User: What surface does this 74-residue minibinder cover on the bacterial glutamate mutase sigma subunit?

Target: MNGKTCVTGVIGADVHAIGNKILTYALENAGFQVVNLGVMVSQEEFIAAAVETNADVILVSSLYGHGEIDCHGLRAKCDEAGLKNIPLIAGGNLVVGKQDFKEVEKRYQAMGFTKIYPPHVDLDIVIADLKMMLGIAS

Starting binder: SNPLEIMKMFLDFMEKFLGITKQEFRDDFKENEALFRSFGKDFAAKEGVSEKALLDYLDKIFAGGEELLELAMQ

Folding the sequences together gives this model.
């Protein structure tokens, strides 16, 4: 255990659980405590879990391409709940259709997300980035 | 172990330890091929089984091997 807690979930009306389950397993093997909320998770549920567990990061998955709509306003709600500066991470099929990832990244950053990942990212990269972000020695 | 036996071990492991049912795999594997291949490599190393046998079986399923998938789910 590396002393850090992640909240994970599939946001919105999305029921694609597999990527989130694999991510959870990889995070646990890397020493994180993981609070996996499952699928069809509301913004309020992410936030409530993060507050209750004193989470260090929120990782949002989306596979239906509705992630941008479902994530809108999440940063502001986190701020209101006392989670100002908690890193917000998103991954998967974050937009409808094929779009330039750099443009998608700009929009998510403007919404207050710390980092986003495409659906084919190597999870070792995600984990290494999280450790650096959270000051965890490798 | 033969490729079918290894694939059955992989599906059983995902169900027991990750909560990914065989039905979920069948329904959603096409959207997650890269993740399953990557996880399969880790699984093979940890369990001491042939990575090549597992990934070749997965690749055949990904290429439309419905009969191979049905056999592994039995």
């Amino acid at each position: 255990m590396n002393g850090k807690t992640c909240v994970t979930g599939v946001i919105g009306a999305d029921v694609h659980a597999i990527g989130n389950k694999i991510l959870t397993y990889a995070l646990e093997n890397a020493g994180f405590q993981v609070v996996n909320l499952g699928v069809m998770v509301s913004q309020e549920e992410f936030i409530a879990a993060a507050v209750e567990t004193n989470a260090d990061v929120i990782l949002v998955s989306s596979l239906y391409g509705h992630g941008e709509i479902d994530c809108h306003g999440l940063r502001a709600k986190c701020d209101e709940a006392g989670l100002k500066n908690i890193p917000l991470i998103a991954g998967g099929n974050l937009v409808v259709g094929k779009q330039d990832f750099k443009e998608v990244e700009k929009r998510y950053q403007a919404m207050g997300f710390t980092k986003i990942y495409p659906p084919h990212v190597d999870l070792d990269i995600v984990i290494a980035d999280l450790k650096m972000m959270l000051g965890i020695a490798s | 172990s033969n490729p079918l036996e290894i694939m059955k071990m992989f599906l059983d492991f995902m169900e027991k330890f990750l909560g990914i049912t065989k039905q979920e795999f069948r329904d959603d594997f096409k959207e997650n091929e890269a993740l399953f291949r990557s996880f399969g490599k880790d699984f093979a190393a940890k369990e001491g089984v042939s990575e090549k046998a597992l990934l070749d079986y997965l690749d055949k399923i990904f290429a439309g091997g419905e009969e191979l998938l049905e056999l592994a789910m039995q």

Model: It lies mainly along a target helix bearing Ile18, Gly19, Lys21, Ile22 and Tyr25, a largely hydrophobic strip with Leu123 alongside. The binder meets it with its first two helices and the loop between them. All structures and binding changes here come from computation, and none has been checked by measurement. Each variant makes replacements in the parent, meaning the best binder so far.

User: Would the I20L and F39L variant bind less well than the parent?

Model: No, it is predicted to bind about as well, so the parent stays. In the binder's loop, Ile20 touches target Ile18, Lys21 and Ile22, whereas leucine reaches only Ile18. In helix 2, Leu39 keeps phenylalanine's contact with target Tyr25, and binder Lys46 gains a hydrogen bond to that tyrosine. The replacements may each be neutral or may cancel out.

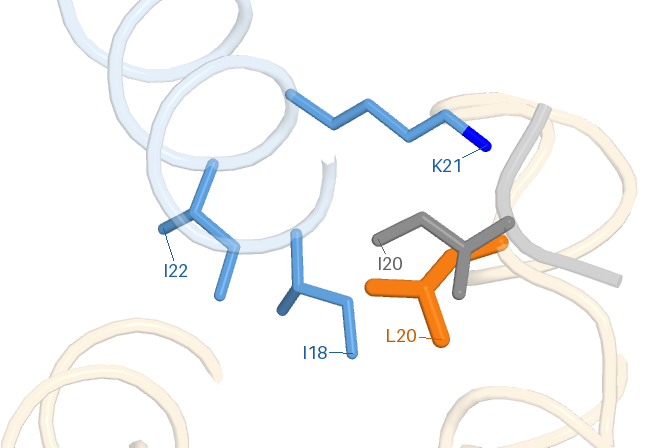
I20L, with the old side chain gray, the new one orange, and target Ile18, Lys21 and Ile22 blue. Dashes in these pictures mark polar contacts in a single prediction; the discussion ignores those that don't recur across predictions.

User: Does E51Q make this a weaker binder?

Model: No, predicted binding is essentially unchanged, and the parent stays. Position 51 is in helix 3, where neither glutamate nor glutamine makes lasting contact with the target.

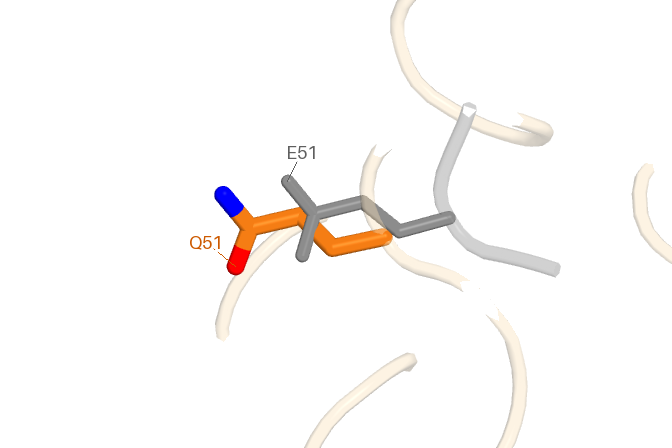
E51Q, with no target residue close enough to draw.

User: Say what F17N does to the interaction.

Model: It tightens the modelled interaction, and this variant becomes the parent. Phe17, in binder helix 1, has no steady target contact, while asparagine just brushes target Tyr25. Binder Lys46 also gains a hydrogen bond to Tyr25, but that bond appears without benefit in the I20L and F39L variant, so the contacts do not fully explain the gain.

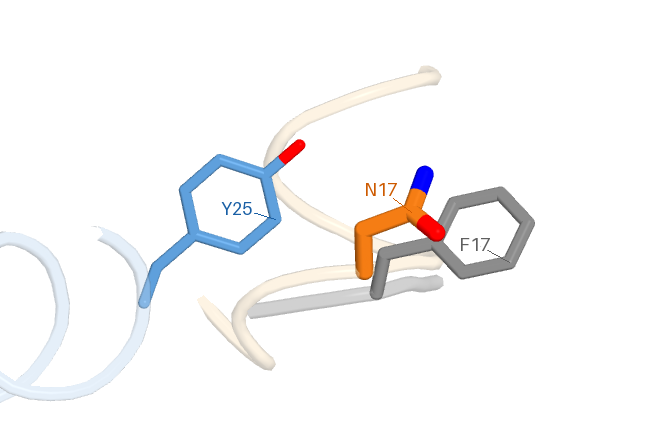
F17N beside target Tyr25.

User: Assess whether the L18R and F36I variant is likely to gain or lose affinity.

Model: It is predicted to lose a great deal, and is dropped. In the parent, Leu18 of helix 1 rests against target Ile22 and Tyr25, and Phe36 of helix 2 against target Ile18 and Ile22. The variant cannot be placed reliably on the target. A charge on this hydrophobic strip could be responsible, as could the loss of a large ring.

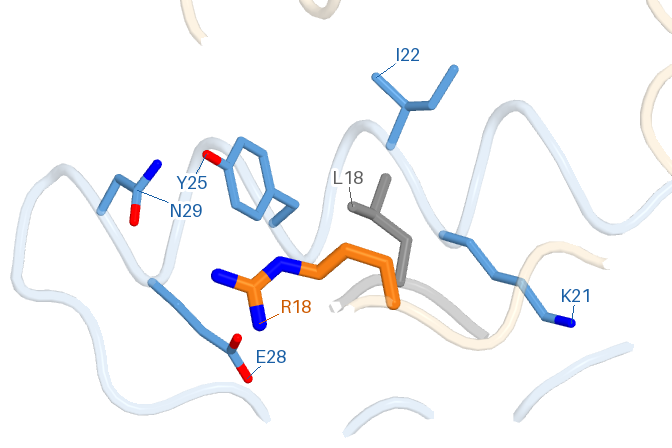
L18R near target Lys21, Ile22, Tyr25, Glu28 and Asn29.

User: Would the F13Q variant outcompete the parent?

Model: No, it is expected to lose. Phe13 in binder helix 1 lies against target Tyr25, and glutamine gives up that contact. Binder Lys46 also shifts its hydrogen bond from target Tyr25 to Asn29. A flexible polar side chain seems a poor substitute for the nonpolar ring.

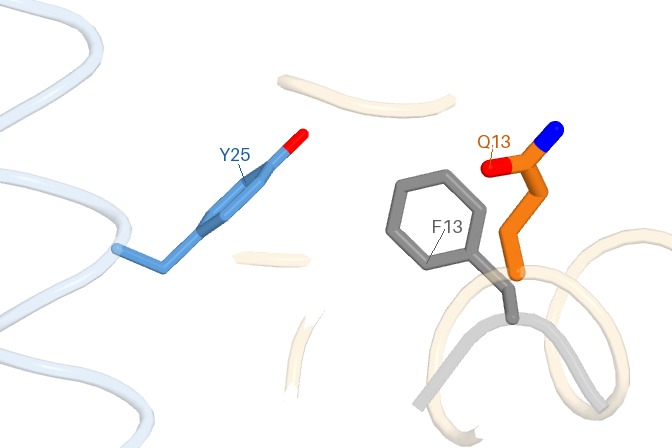
F13Q beside target Tyr25.

User: Should E24N be avoided?

Model: Yes, predicted binding drops. Glu24 in binder helix 2 touches target Ile18 and forms a salt bridge with target Lys21. Asparagine is shorter and uncharged, so it probably serves both partners less well, though the variant has no dependable bound structure to confirm this.

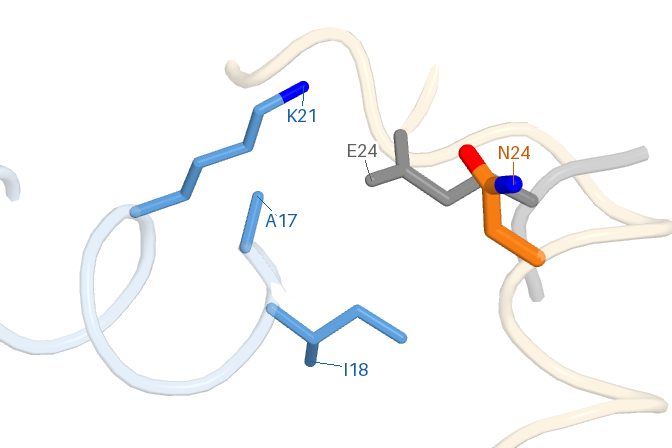
E24N with target Ala17, Ile18 and Lys21.

User: Would the F39D variant bind less well than the parent?

Model: Yes, far less well by prediction, and its position on the target becomes uncertain. The parent's Phe39 covers target Ile22 and Tyr25. Aspartate would remove that cover and put a charge against nonpolar surface, where shedding its water is likely to be costly.

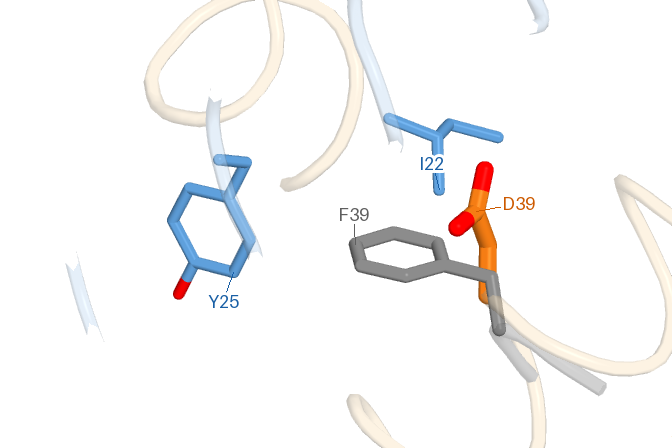
F39D laid onto the parent's pose, with target Ile22 and Tyr25.

User: Do F39L and L71A together make this a weaker binder?

Model: No, a stronger one in the predictions, and both pass into the new parent. Leu39 touches target Ile22 and Tyr25 as phenylalanine does, suggesting that this site needs a hydrophobic side chain but no ring. Position 71, in binder helix 4, has no steady target contact either way. The contacts do not explain the gain, and neither replacement can be credited alone.

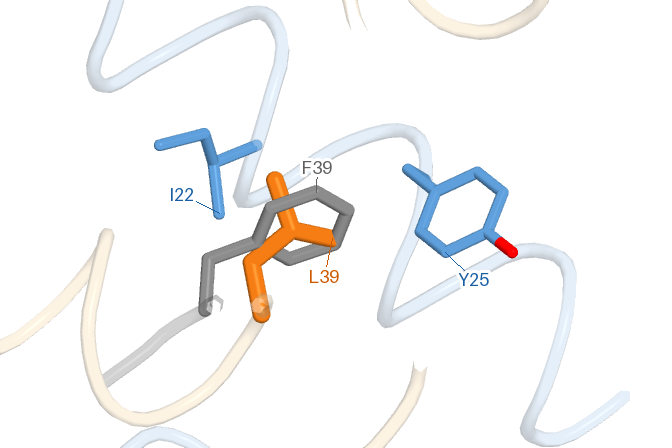
F39L with target Ile22 and Tyr25.

User: Say what I20M does to the interaction.

Model: It loosens the modelled interaction. Methionine in the binder's loop keeps isoleucine's contacts with target Ile18 and Ile22 but loses Lys21. The stiffer, beta-branched isoleucine may fit this spot better, which agrees with leucine's reduced contact here, although that paired variant holds level.

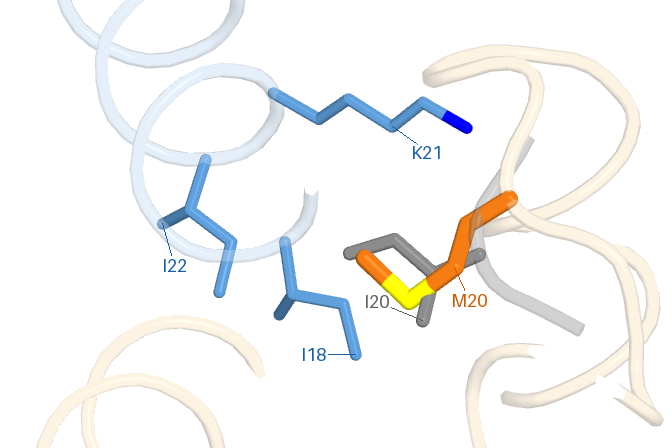
I20M among target Ile18, Lys21 and Ile22.

User: Is the D28E variant likely to gain or lose affinity?

Model: Likely neither, as computed affinity holds. Asp28 in binder helix 2 touches target Ile18. The longer glutamate keeps that contact, reaches target His16 and hydrogen-bonds to the backbone of target Ala17 and Ile18. Those bonds may only repay the cost of ordering and dehydrating the side chain. The parent keeps Asp28.

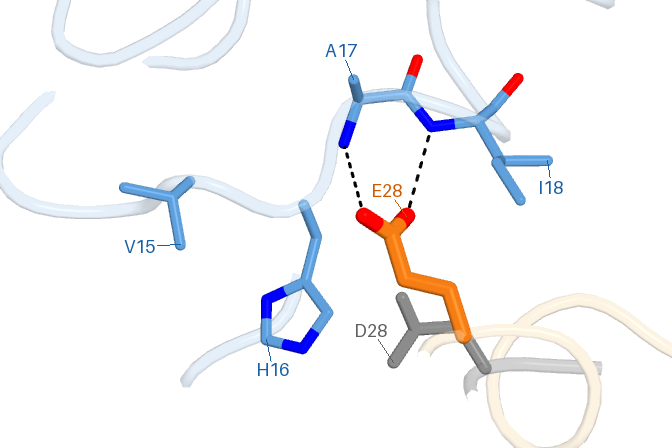
D28E with target Val15, His16, Ala17 and Ile18.

User: Would the D28N and N32S variant outcompete the parent?

Model: Plausibly not, since they look evenly matched in the predictions. Both helix 2 positions touch target Ile18 in the parent. Asn28 still does, while the small Ser32 only grazes target Ile18, Gly19 and Leu63. The charge at 28 appears dispensable, but neither replacement is kept.

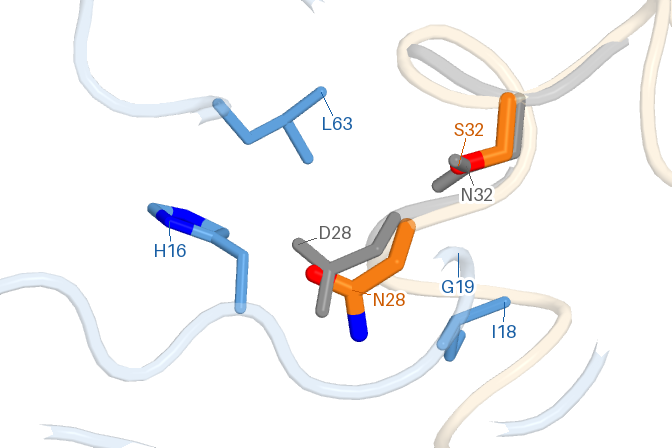
D28N and N32S with target His16, Ile18, Gly19 and Leu63.

User: Should N32H be avoided?

Model: Not necessarily, as it is predicted to be neutral. Histidine keeps asparagine's contact with target Ile18 and adds target Leu63, while binder Leu35 loses touch with target Gly19. The changes may offset each other, and Asn32 stays.

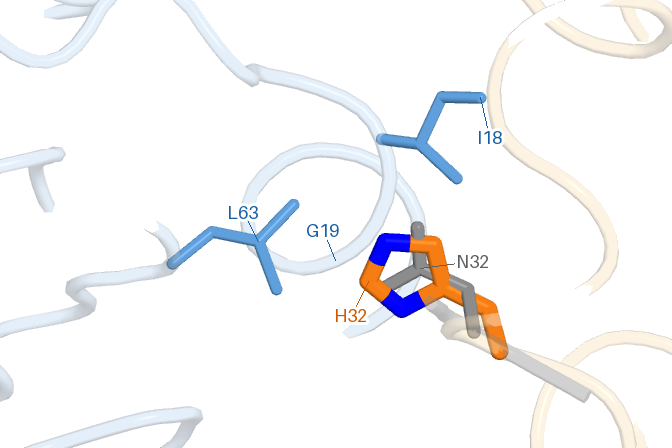
N32H with target Ile18, Gly19 and Leu63.

User: Would the F13Y variant bind less well than the parent?

Model: Yes, it is expected to bind less well. The new tyrosine still lies against target Tyr25 and even adds a hydrogen bond to it, so the contacts do not explain the loss. The hydroxyl may cost more to take out of water than the bond returns. Together with F13Q, this suggests that binder position 13 prefers a wholly nonpolar side chain.

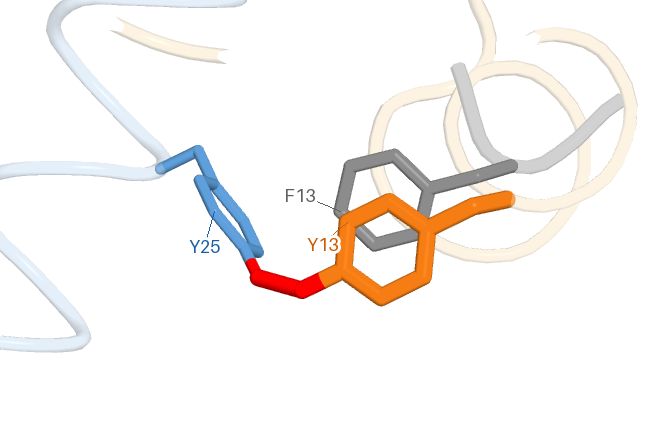
F13Y beside target Tyr25.

User: Does E31Y make this a weaker binder?

Model: No, computed binding is about the same, and the parent stays. Glu31 in binder helix 2 skims target His16 and Leu63, and tyrosine settles more fully against both. As with N32H, extra contact at this edge of the site seems to earn little.

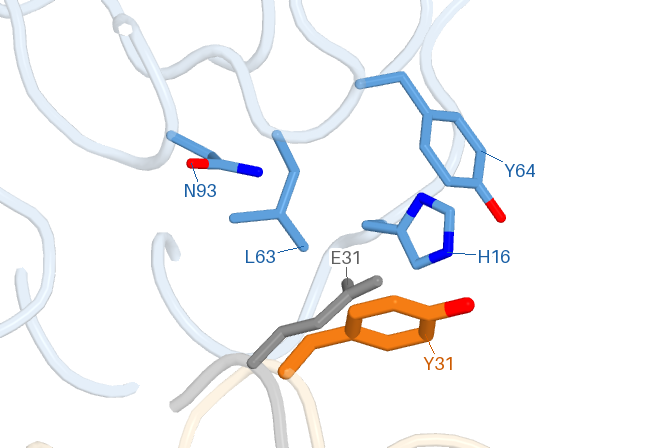
E31Y with target His16, Leu63, Tyr64 and Asn93.

User: Say what L18Q and K46L together do to the interaction.

Model: They are predicted to loosen it greatly, leaving no trustworthy bound arrangement. The parent's Leu18 covers target Ile22 and Tyr25, and its Lys46, in helix 2, hydrogen-bonds to Tyr25. Glutamine brings polarity to the first site, and a leucine side chain cannot make the bond at the second. Both variants with a polar residue at 18 fare very poorly, which points toward Leu18, but each carries a second replacement that could be responsible.

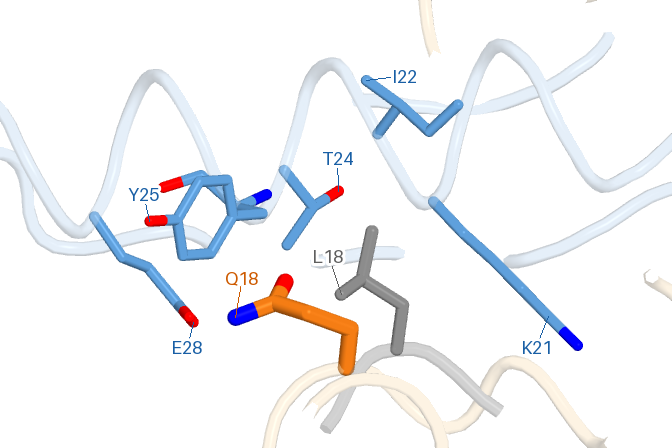
L18Q near target Lys21, Ile22, Thr24, Tyr25 and Glu28.

User: Assess whether the L35Y variant is likely to gain or lose affinity.

Model: It is expected to lose affinity. Leu35 in binder helix 2 sits against target Gly19, Ile22 and Leu123, and tyrosine touches the same residues, so the contacts offer no explanation. Its larger, polar-tipped ring may fit less comfortably between these target helices.

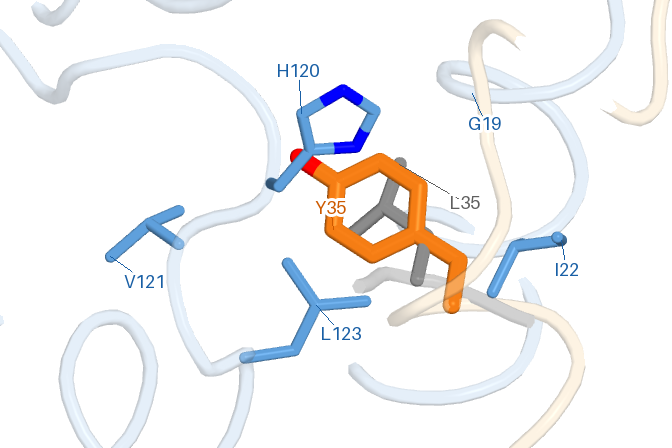
L35Y with target Gly19, Ile22, His120, Val121 and Leu123.

User: Would the D42I variant outcompete the parent?

Model: Yes, by a wide predicted margin, and it becomes the parent. Asp42 in binder helix 2 only brushes target Tyr25 and Asn29, whereas isoleucine nestles against target Ala26 and Asn29. Nearby, binder Ser38 gains a hydrogen bond to target Asp122, binder Lys41 gains a salt bridge with target Asp124, and binder Lys46 leans on target Tyr25.

Some contacts go in exchange. Target Lys21 loses its hydrogen bond to the backbone of binder Gly19 and its salt bridge with binder Glu24, and binder Asn32 eases away from target Ile18. A plausible reading is that trading a carboxylate for a hydrophobic group beside Ala26 lets this end of helix 2 seat more closely.

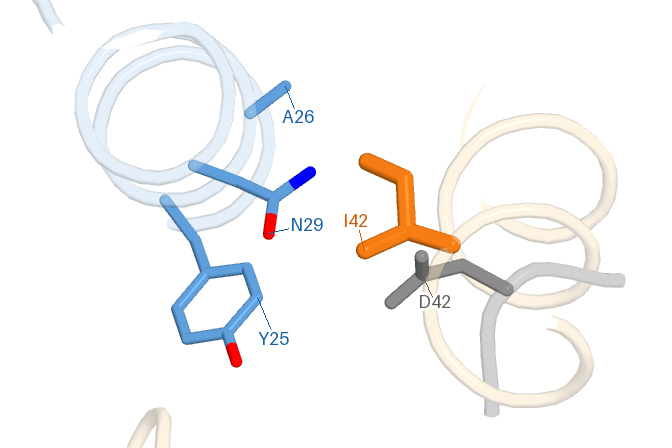
D42I with target Tyr25, Ala26 and Asn29.

User: Should A34S be avoided?

Model: Not necessarily, since its modelled effect is neutral. Ala34 in binder helix 2 touches His120 in a target loop. Serine keeps the contact and adds a hydrogen bond to that residue's backbone, perhaps merely replacing a bond to water. Ala34 stays.

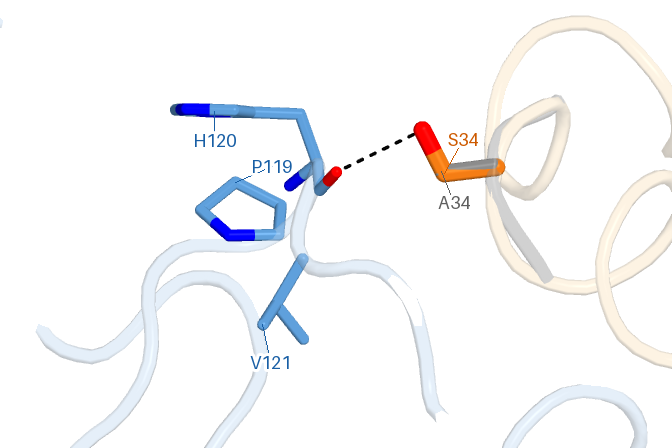
A34S with target Pro119, His120 and Val121.

User: Would the N32I and K41A variant bind less well than the parent?

Model: Yes, it is predicted to bind far less well, with no clear placement on the target. The parent's Asn32 only grazes target Ile18, Gly19 and Leu63, while its Lys41, further along helix 2, forms salt bridges with target Asp122 and Asp124. Losing that charge seems the likelier cause, since earlier variants tolerate serine and histidine at 32. Still, isoleucine may fit differently, and neither replacement is tested alone.

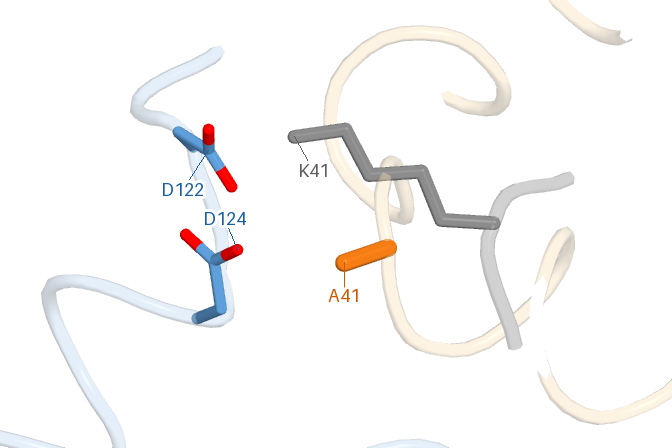
K41A with target Asp122 and Asp124.

User: Which design comes out best, and what does this target want from a binder?

Model: The best carries F17N, F39L, D42I and L71A, and is predicted to bind far better than the start.

Its sequence: SNPLEIMKMFLDFMEKNLGITKQEFRDDFKENEALFRSLGKIFAAKEGVSEKALLDYLDKIFAGGEELLEAAMQ

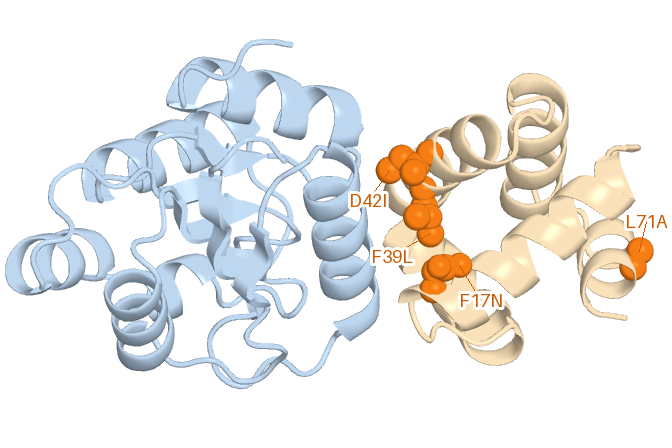
The whole final complex, with the target pale blue, the binder pale orange and the side chains that differ from the start as orange spheres.

The predictions favor hydrophobic cover over target Ile18, Ile22, Tyr25 and Ala26. On the binder, that means phenylalanine at 13, isoleucine at 20, leucine at 35, leucine or phenylalanine at 39, and especially isoleucine in place of aspartate at 42. Binder Leu18 and Phe36 belong to the same face, though the evidence for them comes from paired replacements.

Around that face they favor matched polar groups, with binder Lys41 facing target Asp122 and Asp124. The best design also bonds Ser38 to target Asp122 and Lys46 to target Asn29, although none of these residues is tested alone. Asparagine is preferred to phenylalanine at binder position 17, and glutamate to asparagine at 24, even though the Glu24 salt bridge is absent from the final model. Binder positions 28, 31, 32 and 34 tolerate some change, but added contacts there bring no predicted gain.

The predictions argue against charged or polar groups on the hydrophobic face, including tyrosine at 13 or 35, against methionine at 20, and probably against removing the positive charge at 41.